Seventeen positions of contact and charge: a minibinder redesigned against bacterial dihydrofolate reductase(Please discard the title line above, which is inaccurate. The document starts here.)

Redesigning a minibinder against bacterial dihydrofolate reductase

The target is dihydrofolate reductase from bacteria.

Target sequence: MLYSFVVAVASNGVIGRDNAVPWKIPEDMAFFKRVTMGKPMVMGRRTWDSIGHPLPGRTSIVVTTQREWPAPDGVLVAHSLKEARFFSELAGTVHGVDETSIIGGAEIFREALPFTNRIYFTEVHADIEGDVLFPAFDRSEWVESFREDCKASGDNPHDYSFVILERATALAE

Starting minibinder: MAIEKLPERALEVLIEVIRKKLPKIKSEEEFEKFIRRLASIVNRYYPDELPAKITKEELEREIRVLADALEEERKRRKQ

Predicted complex (target, then binder):
């Protein structure tokens, strides 16, 4: 199973404010949908609350320590990343996929980083006020395999770039 | 089979996956590929809990027994 992050990060490292994305970039929403479609999605409970519903064509795996968290139908509840990875492998077998998207938040990213192979990294070219930061990581372990620079448009005042980072040395499976 | 030793939630998800996939398997060859992959996954996270040498009929019987046992356990805890 290949694990990838899907995340948008401001120039100052911010990924969220009050459990929400503090910008609105329709092109990034479309990119997120395109990258995650058909894959298991691993997320923390706060990220689930921000989305608010199951996303069509994707299997949601929510990581929480709450034993009695009332999962909606079709949502898998994991109590650890070990359990979430097990469920990702099982869901991948059902749907014939070998990639799982990890979509946040910061604690889930931090814990998953050691076994993650790829980052779909949207750079938001602005300093944005927020209380949630993307975890520090050693950029020298990662190679940029794709970049598309995009200009602010519509109601979005920020330039942005779609970047794909690949781990320089493949992780053992 | 020792998969009843998995944590309850993990066992529930495993049984659900088998129930979704198994009816779509049309040949013994497809079943052998499925069970080998499934055993590889299970044993990676919970070592030695699923043998890859089980027949389709044996697997169907075992997951039915385990699913019934889980349902009875839930009923007991609600009382």
């Amino acid at each position: 199973m290949l694990y990838s992050f899907v995340v948008a990060v401001a120039s100052n490292g911010v990924i969220g404010r009050d459990n929400a994305v503090p910008w609105k970039i329709p092109e990034d929403m479309a990119f997120f949908k395109r990258v995650t479609m058909g894959k298991p999605m691993v997320m923390g409970r706060r990220t689930w609350d921000s989305i608010g519903h199951p996303l069509p064509g994707r299997t949601s795996i929510v990581v929480t320590t709450q034993r009695e968290w009332p999962a909606p139908d079709g949502v898998l509840v994991a109590h650890s990343l070990k359990e979430a990875r097990f469920f990702s492998e099982l869901a991948g077998t059902v749907h014939g996929v070998d990639e799982t998207s990890i979509i946040g938040g910061a604690e889930i990213f931090r814990e998953a980083l050691p076994f993650t192979n790829r980052i779909y990294f949207t750079e938001v070219h602005a300093d944005i006020e927020g209380d949630v930061l993307f975890p520090a990581f050693d950029r020298s372990e990662w190679v940029e395999s794709f970049r598309e620079d995009c200009k602010a448009s519509g109601d979005n005042p920020h330039d942005y770039s779609f970047v794909i980072l690949e781990r320089a040395t493949a992780l053992a499976e | 089979m020792a998969i009843e030793k998995l944590p309850e939630r993990a066992l529930e998800v495993l049984i659900e996956v088998i129930r979704k996939k198994l009816p779509k398997i049309k040949s013994e060859e497809e079943f052998e590929k499925f069970i080998r992959r499934l055993a590889s996954i299970v044993n990676r996270y919970y070592p030695d809990e699923l043998p890859a040498k089980i027949t389709k009929e044996e697997l169907e019987r075992e997951i039915r027994v385990l699913a019934d046992a889980l349902e009875e356990e839930r009923k007991r805890r609600k009382q």

Every structure and every verdict below was computed, and no experiment stands behind any of them.

The first mutant, R9L+R37M+R44E, was predicted to bind worse than the starting design, which stayed the template. Arg44, on the binder's helix 2, had formed a salt bridge with the target's Glu89, and Glu44 put a second negative charge beside it. That repulsion is the likeliest reason for the drop. Arg37, also on helix 2, had hydrogen-bonded to the target's Thr93, whereas Met37 only rested against it. On helix 1, Leu9 exchanged Arg9's glancing contacts for packing on His79.

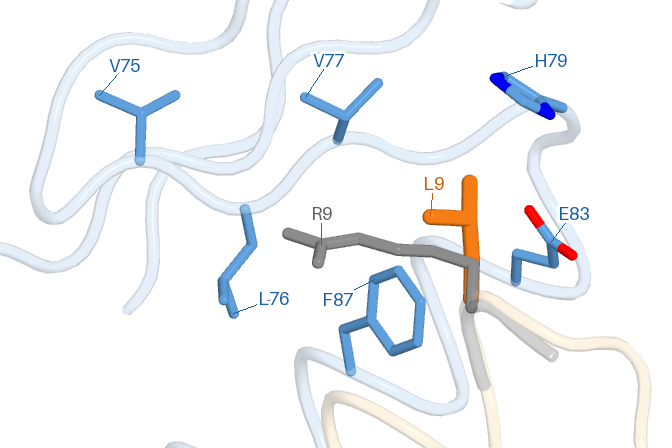
R9L, with the old side chain in gray, the new one in orange and target residues in blue, including Val77, His79, Glu83 and Phe87. The close-ups each come from a single predicted structure, whose polar contacts are dashed; only those that persist from model to model count as bonds in the text.

The next mutant, R9Q+V17T, increased predicted affinity and became the template. Both positions are on helix 1. The side chain of Gln9 hydrogen-bonded to the backbone of the target's Val77 and lay against His79. Thr17 kept Val17's contacts with Leu90 and Val94. Arg9's charge had found no partner on the target, so giving it up probably cost little. The two mutations were not tested apart.

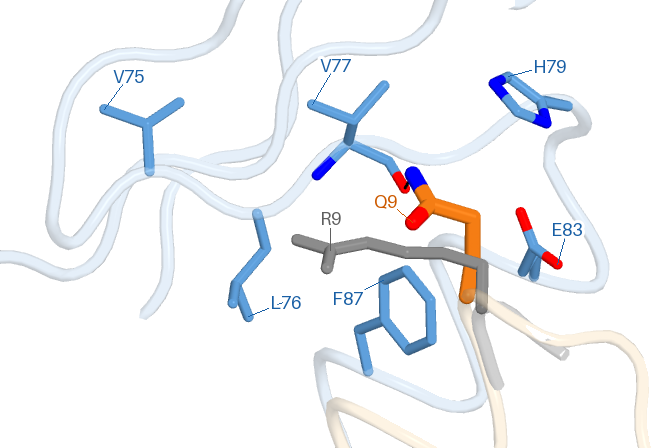
R9Q, shown with target residues including Val77, His79, Glu83 and Phe87.

L6M+Y45L was inferior to this template by the score and was dropped. Met6, in the loop before helix 1, still touched the target's Phe86, as Leu6 had. On helix 2, Tyr45 had covered Lys82, Arg85, Phe86 and Glu89, while its backbone hydrogen-bonded to Lys82. Leu45 kept only the packing on Lys82 and Phe86. A plausible reason is that leucine lacks the broad aromatic ring that had spanned this patch.

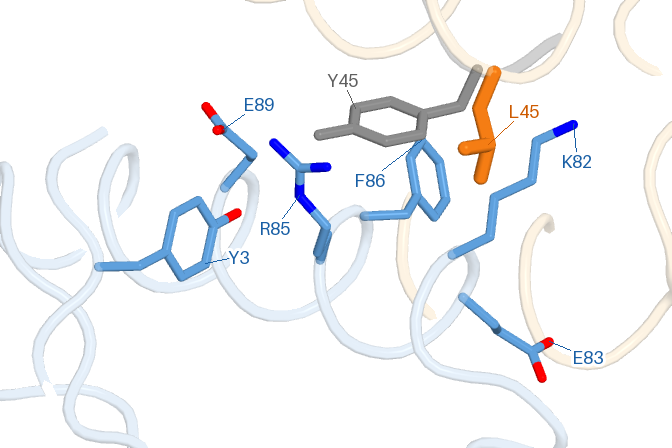
Y45L, shown with target residues including Lys82, Arg85, Phe86 and Glu89.

With Q9A+R36E+Y45F, the predicted effect was positive, and all three mutations passed into the template. Phe45 gave up packing on Lys82 but held on to Arg85, Phe86 and Glu89, along with the backbone hydrogen bond to Lys82. The ring, more than its hydroxyl, may be what this patch needs. Ala9 lost Gln9's hydrogen bond and only grazed Glu83 and Phe87, and residue 36 had no steady contact before or after. Nearby, Arg37 now packed on Thr93 and Ile41 on Leu90, while Leu6 lost Phe86. No single mutation can claim the gain.

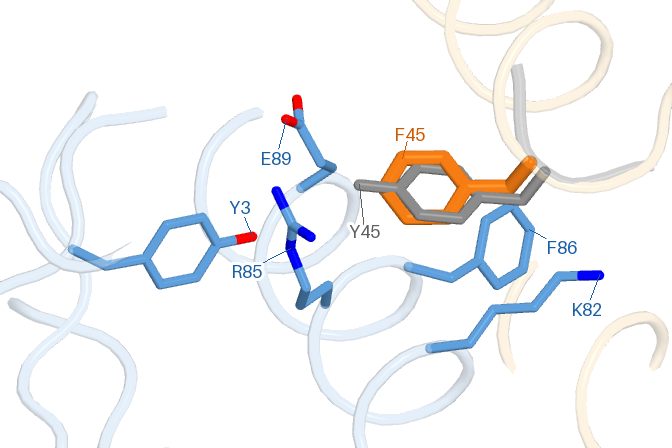
Y45F, shown with target residues including Lys82, Arg85, Phe86 and Glu89.

L14R+L38Y+Y46R was much less likely to bind, by the model, and the template stood. The model could not place this mutant reliably, so its new contacts cannot be read. In the template, Leu14 on helix 1 packed on Leu90, Leu38 on helix 2 brushed Leu90 and Thr93, and Tyr46, just after helix 2, covered Lys82 and Phe86. A charged arginine in place of Leu14, against a greasy leucine, is a likely source of trouble.

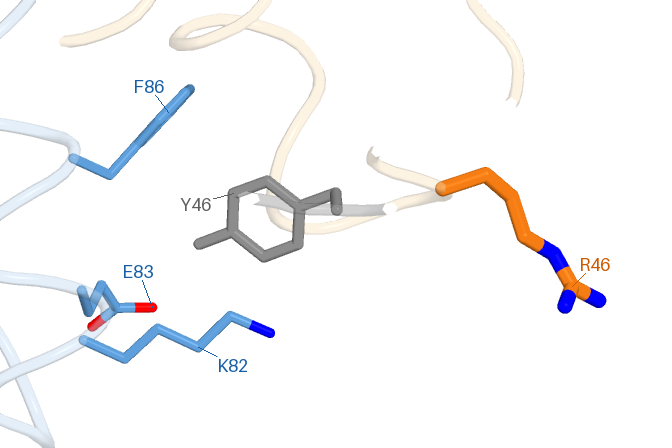
Y46R, laid onto the earlier design's pose, with the target's Lys82, Glu83 and Phe86.

E8P+R37Q+F45Y left predicted affinity about where it was, so the template was kept. Residue 8, at the start of helix 1, touched nothing steadily in either form. Gln37 kept its packing on Thr93 but lost Arg37's hydrogen bond to that residue and its salt bridge with Asp98. Tyr45 retained all of Phe45's contacts and added a hydrogen bond to Glu89. New polar contacts from Lys21 to the backbone of Thr93, and from Glu49 to Lys82, may have balanced the losses.

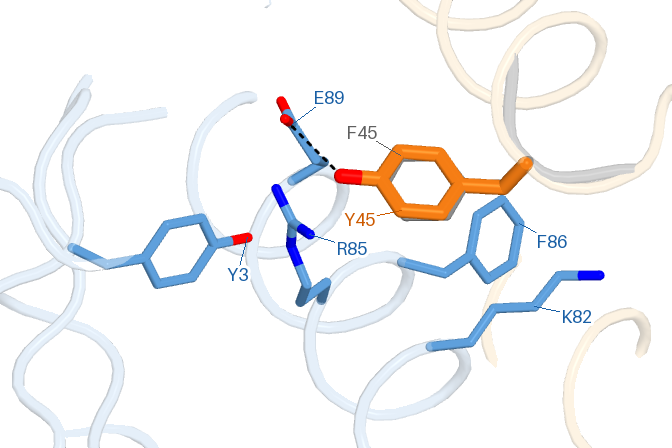
F45Y, shown with target residues including Lys82, Arg85, Phe86 and Glu89.

F34E+I41M+F45M was far inferior by the score, and none of it was kept. All three positions are on helix 2. Phe34 had packed on Thr93, which Glu34 scarcely reached. Met41 held Ile41's contacts with Phe86, Glu89 and Leu90, but Met45 lost Glu89 and the backbone hydrogen bond to Lys82. Losing two aromatic rings at once probably hurt, although Lys21 and Glu49 picked up new contacts with Thr93 and Lys82.

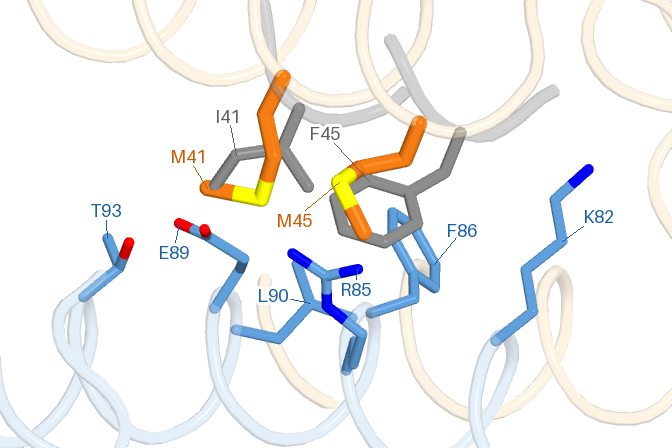
F45M and I41M, shown with target residues including Lys82, Arg85, Phe86, Glu89 and Leu90.

For V13K+L14K+F45A, predicted affinity decreased sharply, and the template remained. Once more the model gave no dependable placement, so only the template's contacts can be discussed. Val13 on helix 1 had sat among Leu76, Phe87 and Leu90, and its neighbor Leu14 had packed on Leu90. Two lysines would bring charge into these greasy surroundings, which is a reasonable explanation. F45A also removed the ring at 45, so the blame cannot be divided.

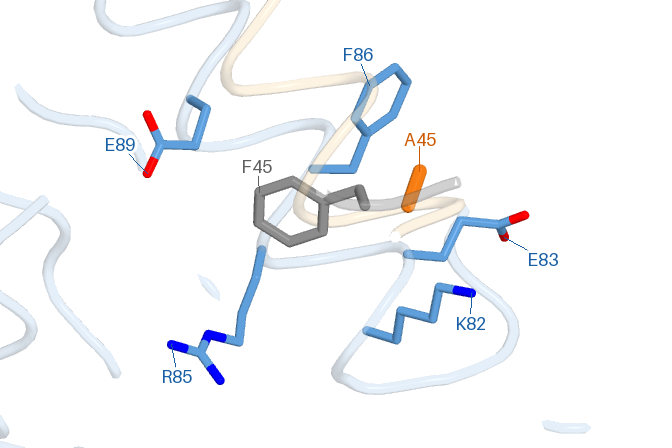
F45A, laid onto the earlier design's pose, with target residues including Lys82, Arg85, Phe86 and Glu89.

A10D+V13F+I41V was predicted to bind worse, and the template did not change. Ala10, on helix 1, had packed on Phe86. Asp10 reached Phe86, Phe87 and Glu83, but its negative charge sat close to that of Glu83, and this repulsion probably counted against it. Phe13 kept Val13's contacts and added Ala91. Val41 lost Ile41's contact with Leu90, and elsewhere Arg37 lost its hydrogen bond to Thr93 and Val42 its packing on Phe86.

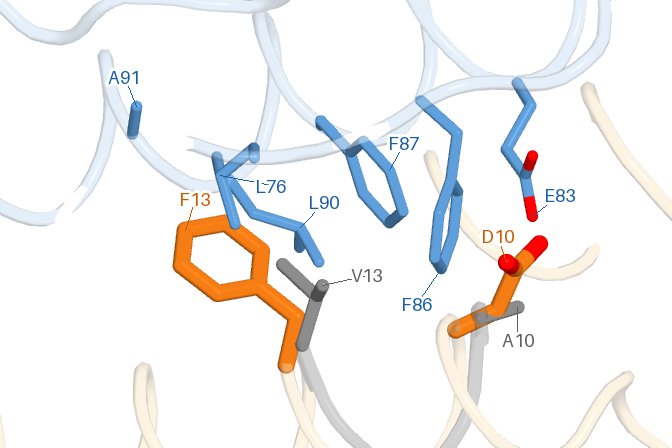
V13F and A10D, shown with target residues including Leu76, Glu83, Phe86, Phe87 and Leu90.

V13T+K21L+F45Y had a strongly negative predicted effect and was set aside. Thr13 touched the same Leu76, Phe87 and Leu90 as Val13, and Tyr45 again added a hydrogen bond to Glu89. Leu21, near the end of helix 1, packed on Thr93 and Val94, which Lys21 had only brushed. Meanwhile Thr17 and Lys20 lost Val94, and Phe34 lost Thr93. Threonine's polarity in a greasy pocket may have contributed, but the contacts do not account for so large a drop.

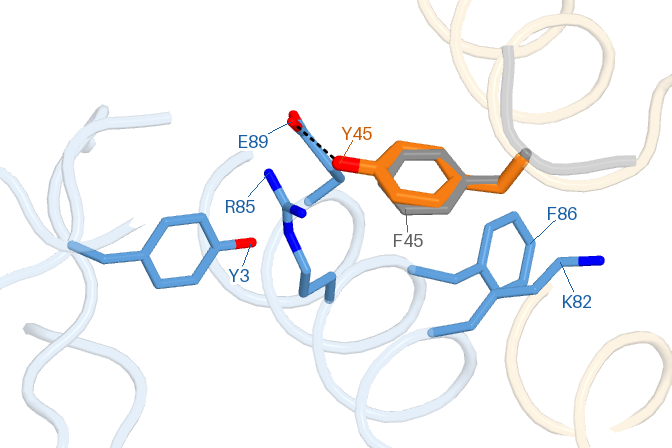
F45Y in this mutant, shown with target residues including Lys82, Arg85, Phe86 and Glu89.

T17V+F45Y was neither more nor less likely to bind, by the model, and the template was retained. Val17 packed on Leu90 and Val94 just as Thr17 had. Tyr45 kept Phe45's contacts and gained the hydrogen bond to Glu89, while Lys20 lost Val94. Valine and threonine are similar in size, which may be why the change at 17 made so little difference.

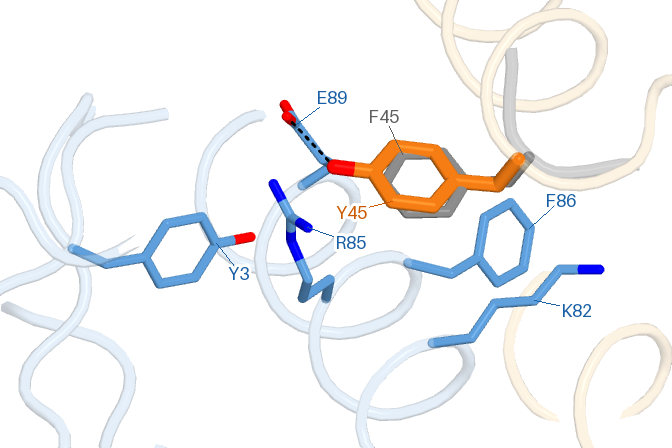
F45Y alongside T17V, shown with target residues including Lys82, Arg85, Phe86 and Glu89.

K20Q+R37Q+F45H scored level with the template, which was not replaced. Gln20 on helix 1 still packed on Val94, and Gln37 kept Thr93 while losing its hydrogen bond and the salt bridge with Asp98. His45 packed on Arg85, Phe86 and Glu89 and hydrogen-bonded to Glu89, though the backbone bond to Lys82 disappeared. Histidine is also aromatic, which may explain why it was tolerated.

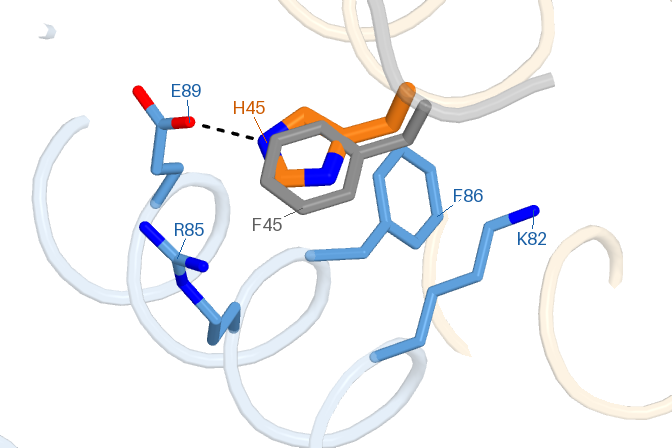
F45H, shown with the target's Lys82, Arg85, Phe86 and Glu89.

L14I+F45R+E49D was predicted to bind far worse, leaving the template in place. Arg45 formed salt bridges with Glu89 and Glu173, yet it also sat close to Arg85, and that clash of positive charges may have outweighed them. Ile14 packed on Phe86 instead of Leu90. Asp49, in the loop after helix 2, formed a salt bridge with Lys82, which Glu49 had only skimmed.

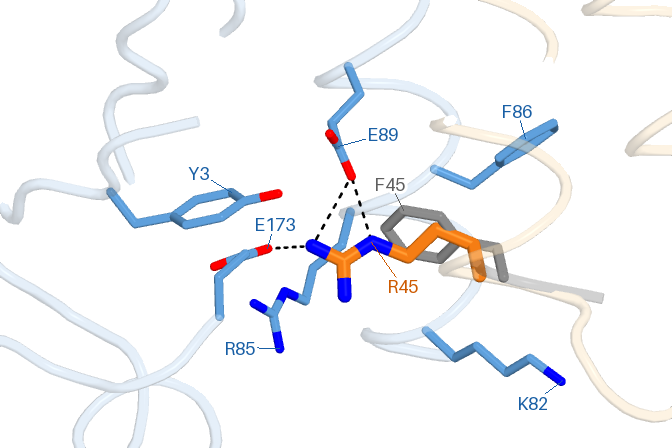
F45R, shown with target residues including Lys82, Arg85, Phe86, Glu89 and Glu173.

A9L+V13A+L14V, all on helix 1, brought no real change in predicted affinity, and the template was kept. Leu9 made only light contacts, though with more residues than Ala9. Ala13 held Phe87 but lost Leu76 and Leu90, and Val14 moved from Leu90 to Phe86. The side chains of Lys21 and Lys24 gained hydrogen bonds to the backbone of Thr93 and Val94, which may have made up for the thinner packing.

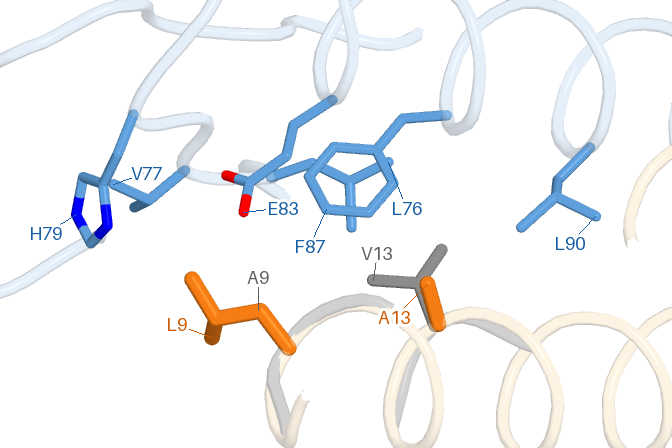
V13A and A9L, shown with target residues including Leu76, Val77, His79, Phe87 and Leu90.

T17V+I41V+E49D was inferior by the score and was not adopted. Val17 matched Thr17's contacts, but Val41 kept only Phe86 and Glu89, losing Leu90. Asp49 found no steady partner, and Lys20 lost Val94. Valine is smaller than isoleucine, so the lost reach at 41 is a plausible cause, though not an isolated one.

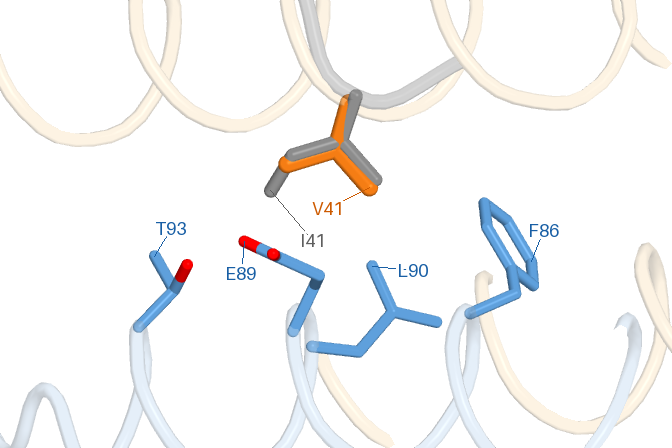
I41V, shown with the target's Phe86, Glu89, Leu90 and Thr93.

V13A+K21L+R37M was less likely to bind, by the model, and the template held. Ala13 again kept only Phe87. Leu21 packed on Thr93 and Val94, but Met37 lost the hydrogen bond to Thr93 and the salt bridge with Asp98. Leu14 also lost Leu90, and Phe34 lost Thr93. This broad loss of greasy packing probably outweighed what Leu21 gained.

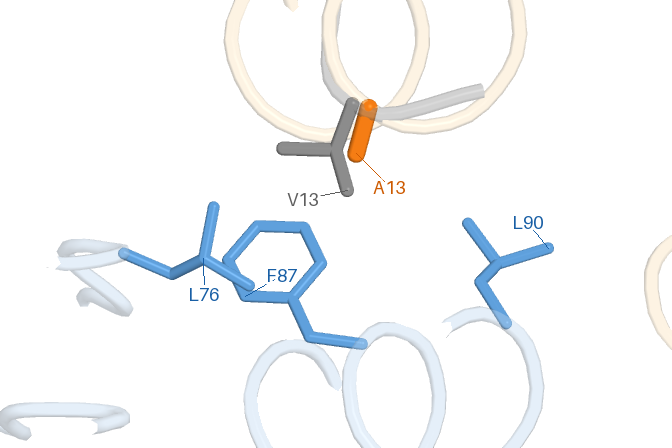
V13A, shown with the target's Leu76, Phe87 and Leu90.

A10P+V42I+R44K was superior by the score, and its three mutations joined the template. Pro10, near the start of helix 1, packed on Glu83 as well as Phe86, and that wider contact may have helped. Lys44 preserved the salt bridge with Glu89 despite lying near Arg85. Ile42, on helix 2, touched Phe86 more lightly than Val42 had, and Arg37 lost its hydrogen bond to Thr93. Which mutation mattered most is unresolved.

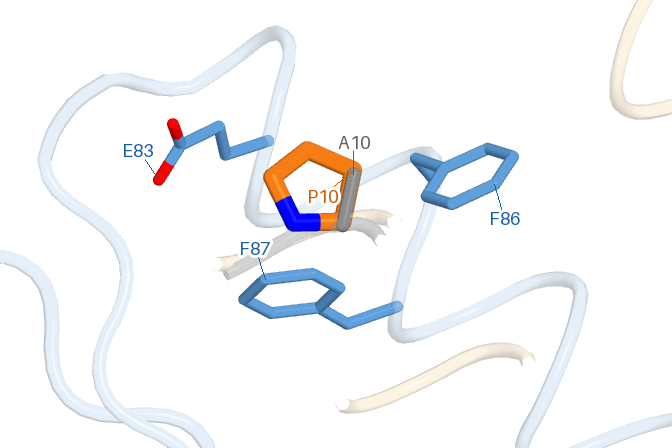
A10P, shown with the target's Glu83, Phe86 and Phe87.

This mutant was the best of the run, and by the model it is far more likely to bind than the starting design. It differs from that design by R9A, A10P, V17T, R36E, V42I, R44K and Y45F.

Best design: MAIEKLPEAPLEVLIETIRKKLPKIKSEEEFEKFIERLASIINKFYPDELPAKITKEELEREIRVLADALEEERKRRKQ

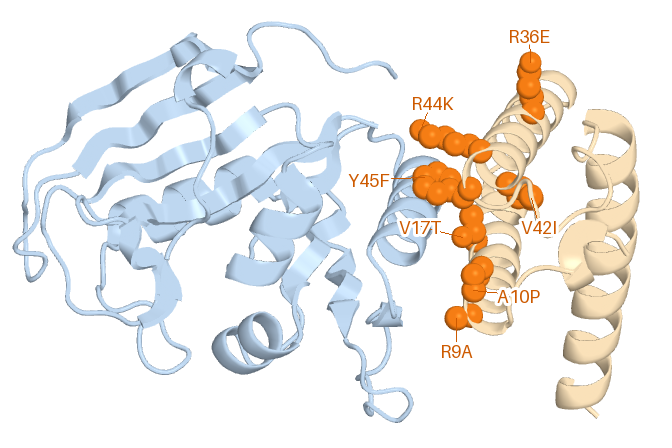
The whole complex, with the target in pale blue, the binder in pale orange and the side chains that differ from the start as orange spheres.

Overall, the predictions favor a binder that lays two helices over the target's greasy patch of Leu76, Phe86, Phe87, Leu90 and Val94 and meets the charges around it. Position 45 appears to want an aromatic side chain: phenylalanine, tyrosine and histidine all appeared in mutants that held level or improved, while leucine, methionine, alanine and arginine appeared only in ones that fell. Positions 13 and 14 favor modest greasy side chains. Lysine at either, or arginine at 14, came with large drops, and threonine or phenylalanine at 13 also lost ground, but alanine at 13 and valine at 14 were tolerated together. Isoleucine looks best at 41, and phenylalanine at 34 seems worth keeping, though its one replacement was tested in company.

Position 17 accepts valine or threonine. Position 44 should carry a positive charge to pair with Glu89. At 37, arginine or glutamine is favored over methionine, which appeared only in weaker mutants. At position 10, proline is favored and aspartate, beside Glu83, is best avoided. Leucine at 21 gained contacts yet appeared only in mutants that fell, a reminder that added contact alone does not promise a better prediction. Because the mutations were always tested in groups, these preferences remain provisional.